# Substitutions in a minibinder against a RelE/ParE family toxin

The target was a type II toxin-antitoxin system RelE/ParE family toxin from Campylobacterota.

Target sequence: MYRVKYHKQVVKFLQKQDKNVVLKIINFFDEIKIDLDFSNYDVKQLKGFKNKYRLKISKYRIIFNIENDELLIEVIKAGSRGDIYK

Starting binder sequence: MALIKIRKKVDEDTASFLFKFSIINGQDVELDGNTLIVRSSPEKLSEIVKKLKSKKERKKWSEKKGITEKFLDEAEEIYEELKKEAEEREKQ

Folding the sequences together gives this model.
């Protein structure tokens, strides 16, 4: 089972969202930390990276890393489509 | 009022619930594995403890999927401890 770490920018983002959005995002990571199974979710691997992924939920995108050597999922960045790549 | 940084190690299921609960209730919180890091004040922590003791508020939470009275009891205990620690640090 993987340890999940949320970066400060992600925490600040979550604090601004509806309760339902917060629960969906955190529940996703609580699910995948067990078996890394995101086949039922809109997840894509970022081009040029072996361990970086983007989750799409509603109008939001969440960027996260999977560090297999450390058994770690880092949730790095969250935002809307236009804001996520700034 | 200065915010006090408090670290609390809890079991994994409690840590995940406390993180969700804390975020939704507007707390400045971080989660690193099983360690919850809370930046708060005695006044803010008292508000959260009051909510956790309210049957009306607990009913609202228990209607949400995956939230049990056991989790709410654990959250109350942890937030009581955080409140006490914050009060002690403020006296120093």
């Amino acid at each position: 089972m993987y340890r999940v770490k949320y970066h400060k920018q992600v925490v600040k983002f979550l604090q601004k969202q509806d309760k339902n959005v917060v629960l969906k995002i955190i529940n996703f990571f609580d699910e995948i930390k067990i078996d890394l199974d995101f086949s039922n979710y809109d997840v894509k691997q970022l081009k040029g990276f072996k361990n970086k992924y983007r989750l799409k939920i509603s109008k939001y995108r969440i960027i996260f890393n999977i560090e297999n050597d450390e058994l770690l999922i880092e949730v790095i960045k969250a935002g809307s489509r236009g804001d996520i790549y700034k | 009022m200065a915010l006090i940084k408090i670290r609390k190690k809890v079991d994994e299921d409690t840590a995940s619930f406390l993180f969700k609960f804390s975020i939704i209730n507007g707390q400045d919180v971080e989660l690193d594995g099983n360690t919850l890091i809370v930046r708060s004040s005695p006044e803010k922590l008292s508000e959260i403890v009051k909510k956790l003791k309210s049957k009306k508020e607990r009913k609202k939470w228990s209607e949400k999927k995956g939230i049990t009275e056991k989790f709410l009891d654990e959250a109350e205990e942890i937030y009581e401890e955080l409140k006490k620690e914050a009060e002690e640090r403020e006296k120093q």

All structures and changes in binding described here were computed, and none was checked by experiment.

## Step 1: K to R at position 20, D to S at position 32

This pair of binder substitutions was predicted to be damaging relative to the starting design. Binder K20 had lain against target L23 and I26, hydrogen-bonded to N27 and paired with D30, while binder D32 had formed a salt bridge with target R3. The variant could not be placed reliably, so either the larger arginine or the lost acid may have been responsible.

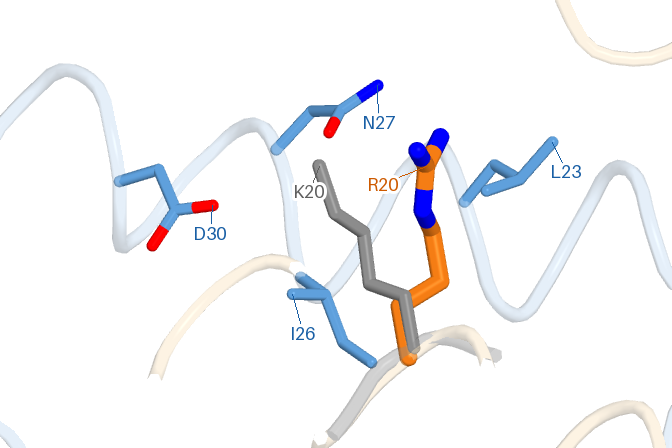
K to R at position 20, overlaid on the earlier pose, with the old side chain gray, the new one orange and target L23, I26, N27 and D30 blue. The close-ups each come from a single predicted structure, whose polar contacts are dashed; the discussion ignores those that don't recur across predictions.

## Step 2: L to M at position 31, D to W at position 32

Predicted binding was weaker than for the starting design. Binder L31 had only grazed target V4, K5 and Y6. Tryptophan at position 32 removed the charge that paired with target R3, a plausible cost, although no dependable complex emerged to show it.

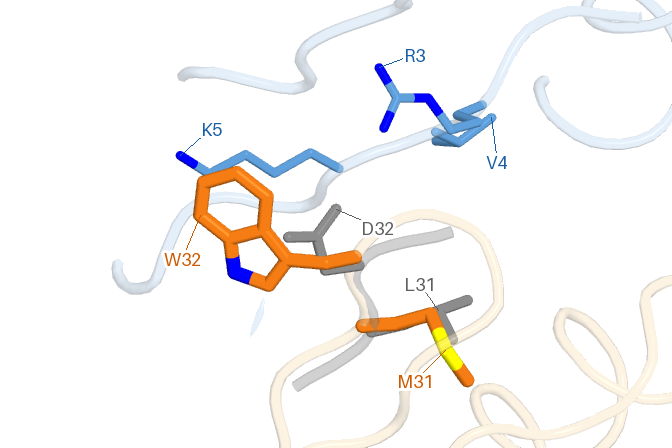
L to M at position 31 and D to W at position 32, beside target R3, V4 and K5.

## Step 3: F to I at position 19, D to E at position 28

The predicted effect was negative. Binder F19 had rested on target Y6, V11 and I26, whereas binder D28 had hardly reached target Q15. The smaller isoleucine may have covered that hydrophobic patch less well, but the variant's placement was uncertain.

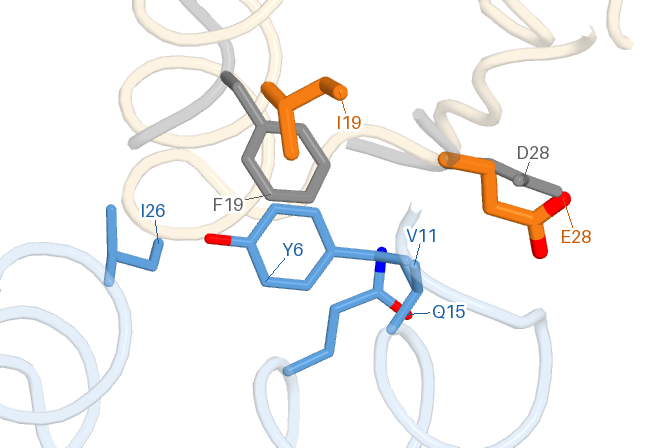
F to I at position 19 and D to E at position 28, with target Y6, V11, Q15 and I26.

## Step 4: S to K at position 16

This variant was expected to be a weaker binder. Binder S16 had hydrogen-bonded to target D30. Lysine could in principle pair with that acid, yet no convincing binding arrangement was found, suggesting that the site lacked room for a long side chain.

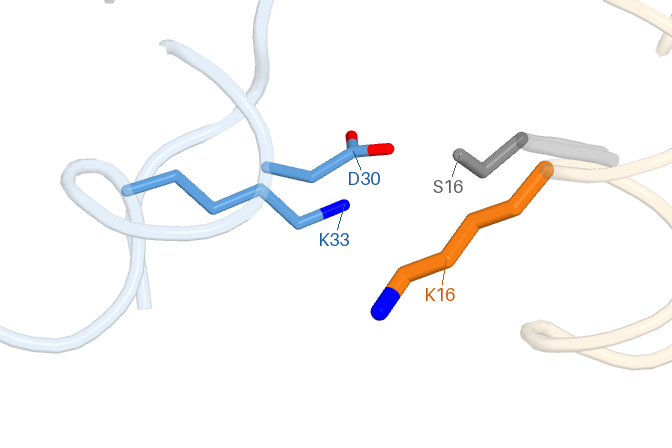
S to K at position 16, near target D30 and K33.

## Step 5: R to D at position 39

The charge reversal was predicted to be tolerated, with binding about unchanged. Neither residue made a persistent contact with the target, which probably explained the indifference. Binder D32 gained packing against target K5, but the starting design remained the best design so far.

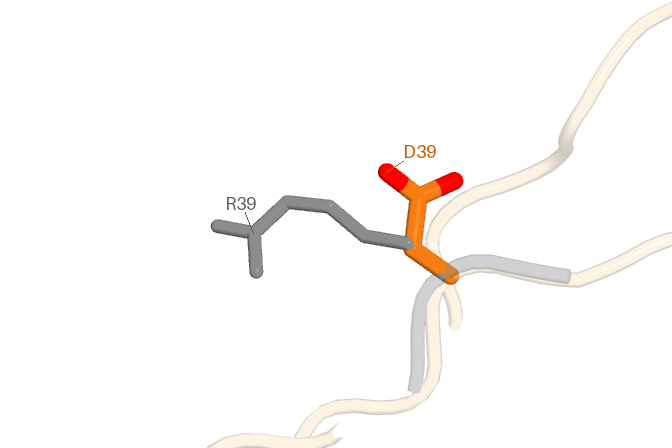
R to D at position 39, with no target residue near enough to be drawn.

## Step 6: F to P at position 19, K to F at position 64

The variant was predicted to bind more weakly and had no trustworthy pose. Replacing binder K64 removed a positive charge close to target K19, which might have helped alone. However, proline took away the ring that covered target Y6, V11 and I26, and may also have distorted the binder's first helix.

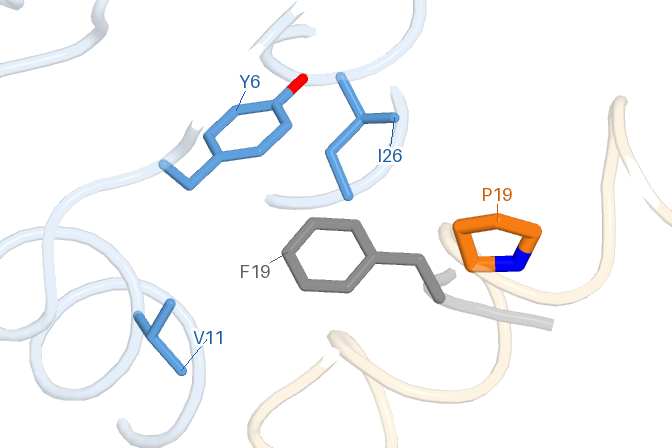
F to P at position 19, facing target Y6, V11 and I26.

## Step 7: F to W at position 19, I to L at position 24

Together these were predicted to be damaging. Binder I24 had sat against target K19 and L23, along the same helix face as binder F19. Both replacements were hydrophobic, so shape may have mattered here, although the modelled complex was too uncertain to locate any misfit.

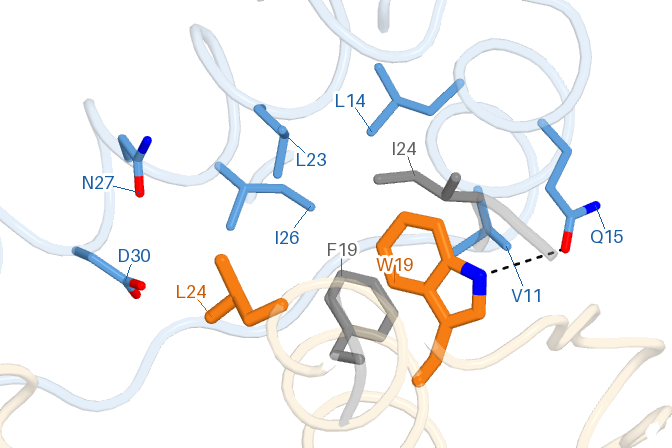
F to W at position 19 and I to L at position 24, among target residues including V11, L14, L23 and I26.

## Step 8: L to R at position 31, K to F at position 60

Predicted binding was much stronger, and this became the best design so far. Where leucine had barely met the target, R31 on the binder's second strand packed against target Y6, made a backbone-to-backbone hydrogen bond with it and formed a salt bridge with target D30, despite lying near target K33.

On the binder's third helix, K60 had lacked a lasting contact, whereas F60 covered target K19 and L23. Binder W61 also settled against target L23, binder E12 against target K33 and binder D32 against target K5, while the charge of binder K64 no longer sat near target K19. Added charge pairing and hydrophobic burial could both have contributed, and this step did not separate them.

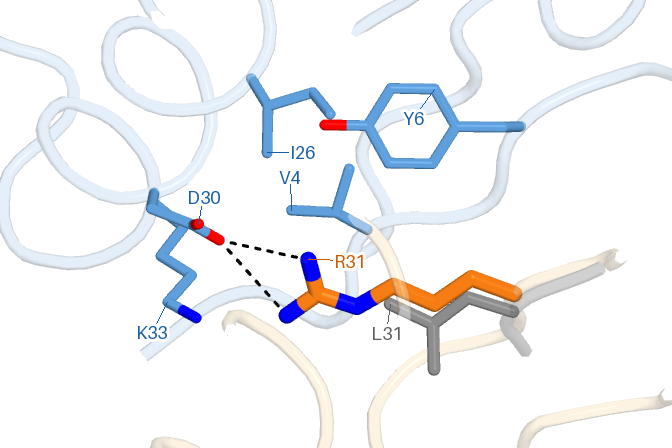
L to R at position 31, with target V4, Y6, I26, D30 and K33.

## Step 9: Q to L at position 27, K to Q at position 65

The pair was predicted to be advantageous and was carried forward alongside R31 and F60. Binder loop position 27 kept its hydrogen bond to target Q15, which ran through the backbone. Position 65 exchanged packing against target L23 for a hydrogen bond to target N27. That amide pairing may have helped, but neither substitution was tried alone.

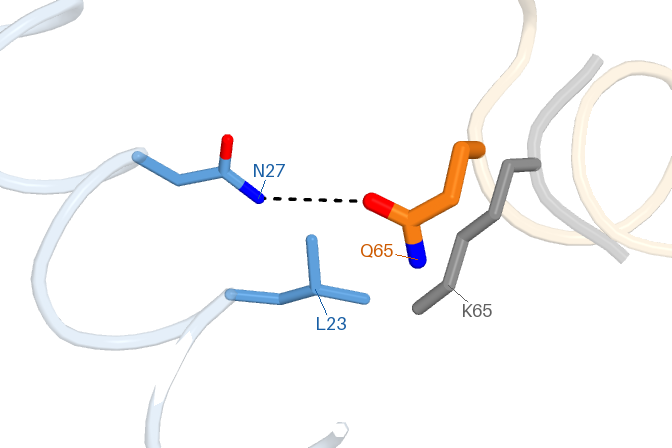
K to Q at position 65, beside target L23 and N27.

## Step 10: V to Y at position 29, E to Y at position 30

The predicted effect was strongly negative against the step 9 design. Binder Y29, like valine, only brushed target V11 and Q15. Binder Y30 packed against target K8 and V11, where glutamate had held no steady contact, and binder K20 regained its earlier salt bridge with target D30. These added contacts did not explain the loss.

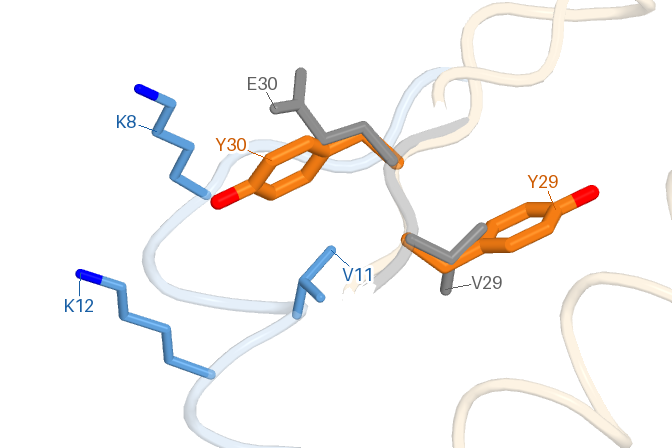
V to Y at position 29 and E to Y at position 30, near target K8, V11 and K12.

## Step 11: R to E at position 31, F to Y at position 60

This variant was expected to be a far weaker binder. Binder E31 lost the backbone bond and packing with target Y6 and the salt bridge with target D30, which plausibly repelled it. The more polar binder Y60 kept target K19 but lost L23. Binder K20 again paired with target D30, without compensating.

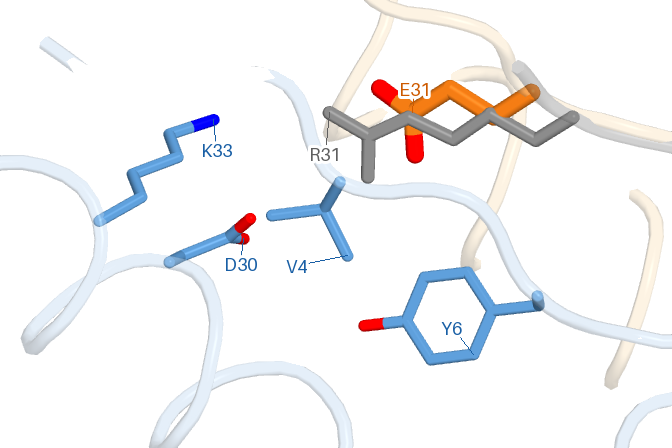
R to E at position 31, with target V4, Y6, D30 and K33.

## Step 12: E to W at position 12, V to H at position 29

These substitutions were predicted to be highly damaging. Binder E12, though near the like charge of target D30, had packed against target K33 and formed a salt bridge with it, while binder V29 had made little contact. Trading the acid for a bulky ring may have hurt, but without a credible pose the cause stayed open.

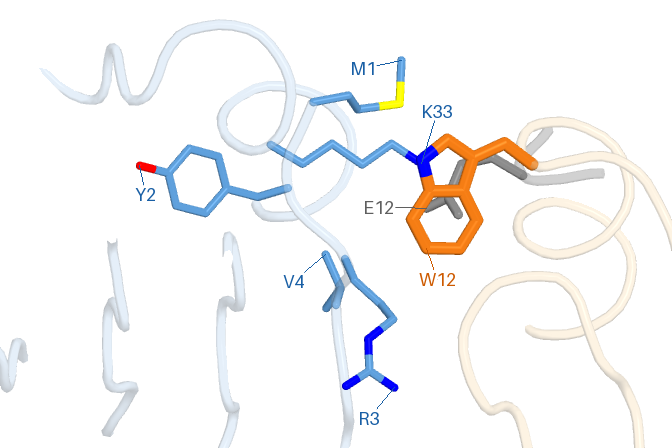
E to W at position 12, beside target M1, Y2, R3, V4 and K33.

## Step 13: E to D at position 12

With this single substitution, the binder was predicted to bind more tightly, and it became the best design so far. Binder D12 kept the salt bridge with target K33, shifted its packing from that lysine to target M1 and no longer lay close to target D30. The shorter acid apparently preserved the attraction while easing the repulsion.

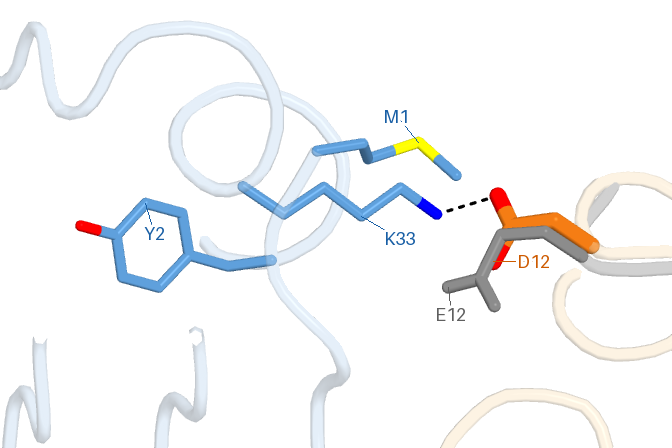
E to D at position 12, near target M1, Y2 and K33.

## Step 14: R to Y at position 31, Q to R at position 65

Predicted binding was far weaker than for the step 13 design. Binder Y31 retained the backbone bond and packing with target Y6 but lost the salt bridge to target D30. Binder R65 leaned on target L23, which Q65 by then barely reached. This suggested that the charge at position 31 mattered, although R65 could have shared the blame.

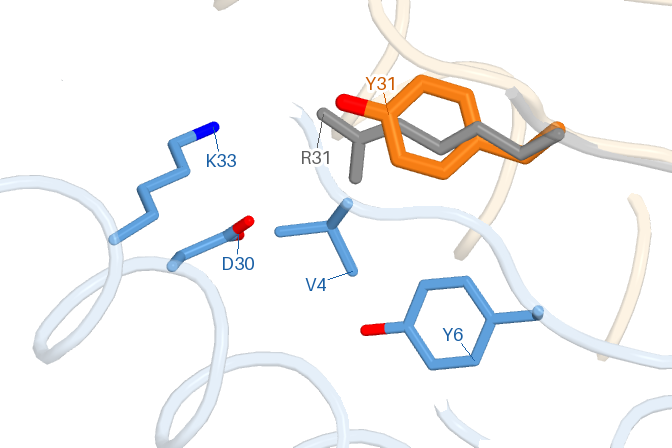
R to Y at position 31, with target V4, Y6, D30 and K33.

## Step 15: E to M at position 30, D to P at position 32

A large negative effect was predicted. In the best design so far, binder E30 and D32 formed salt bridges with target K8 and R3, respectively. Methionine offered only packing against target K8 and V11, and proline scarcely touched target K5. Backbone hydrogen bonds from binder L27 to target Q15 and binder G33 to target V4 also vanished, consistent with a disturbed strand as well as lost charges.

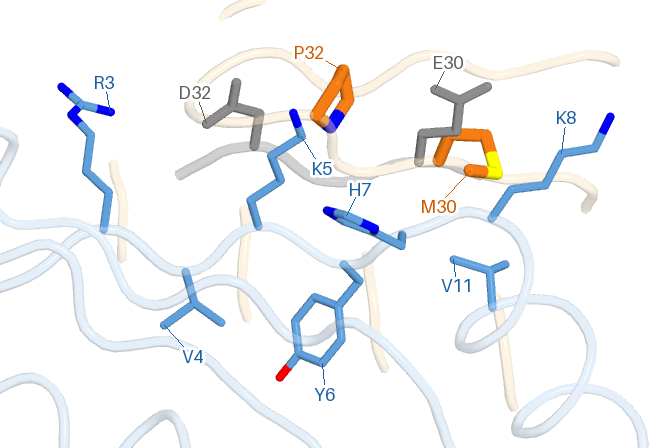
E to M at position 30 and D to P at position 32, along target R3 through K8 and V11.

## Step 16: L to F at position 27, G to S at position 33

The variant was predicted to bind much more weakly. The two positions kept their backbone bonds to target Q15 and V4, respectively. Binder S33 now pressed against target R3, whose salt bridge with binder D32 disappeared. Even a small side chain may have displaced that arginine, though a cost from binder F27 could not be excluded.

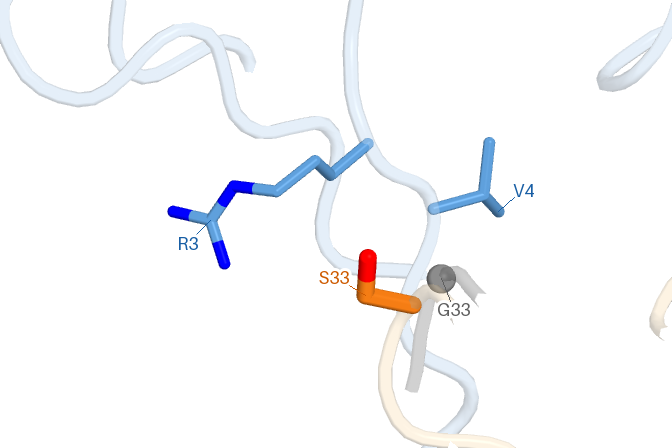
G to S at position 33, beside target R3 and V4.

## Step 17: L to F at position 27, R to E at position 31

This combination was predicted to be severely damaging. Binder F27 kept the backbone bond to target Q15, but binder E31 gave up target Y6 and D30 and merely skimmed V4. Binder D12 lost its salt bridge with target K33, and binder D32 lost target R3 and K5. As in step 11, an acid at position 31 seemed to loosen the strand's hold.

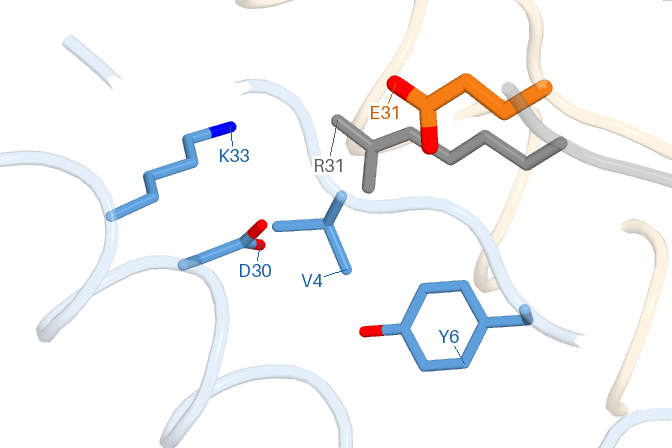
R to E at position 31, near target V4, Y6, D30 and K33.

## The resulting design

The best design overall came from step 13 and was expected to be a much stronger binder than the start. It carried D12, L27, R31, F60 and Q65, and its interface was modelled with confidence.

Final binder sequence: MALIKIRKKVDDDTASFLFKFSIINGLDVERDGNTLIVRSSPEKLSEIVKKLKSKKERKFWSEKQGITEKFLDEAEEIYEELKKEAEEREKQ

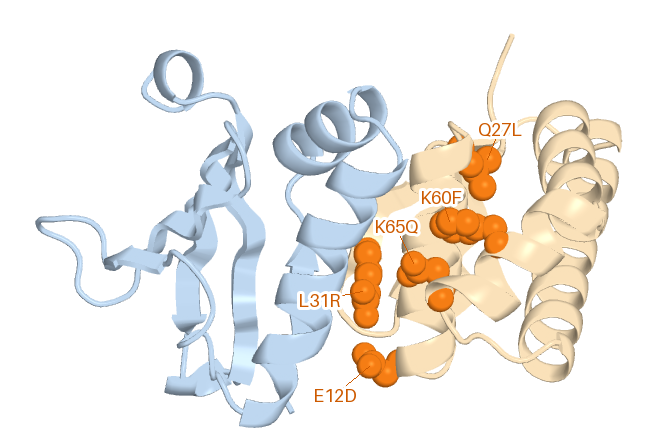
The final complex, with the target pale blue, the binder pale orange and side chains that differ from the start as orange spheres.

## What this target wants from a binder

The predictions favored a hydrophobic center, with binder F19 on target Y6, V11 and I26, binder I23 on target L14, Q15 and V22, and binder I24, F60 and W61 around target L23. Beside it, a small polar S16 and a long K20 on the binder hydrogen-bonded to target D30 and N27, respectively.

They also favored backbone pairing from binder R31 and G33 to target Y6 and V4, surrounded by complementary charges: arginine at position 31 for target D30, acids at positions 30 and 32 for target K8 and R3, and a short acid at position 12 for target K33. Only that last gain was isolated by a single substitution.

The predictions disfavored lysine at binder position 16. On the less certain evidence of paired substitutions, they also disfavored replacing binder F19, R31, D32 or G33, and placing aromatic rings at positions 12, 27, 29 or 30.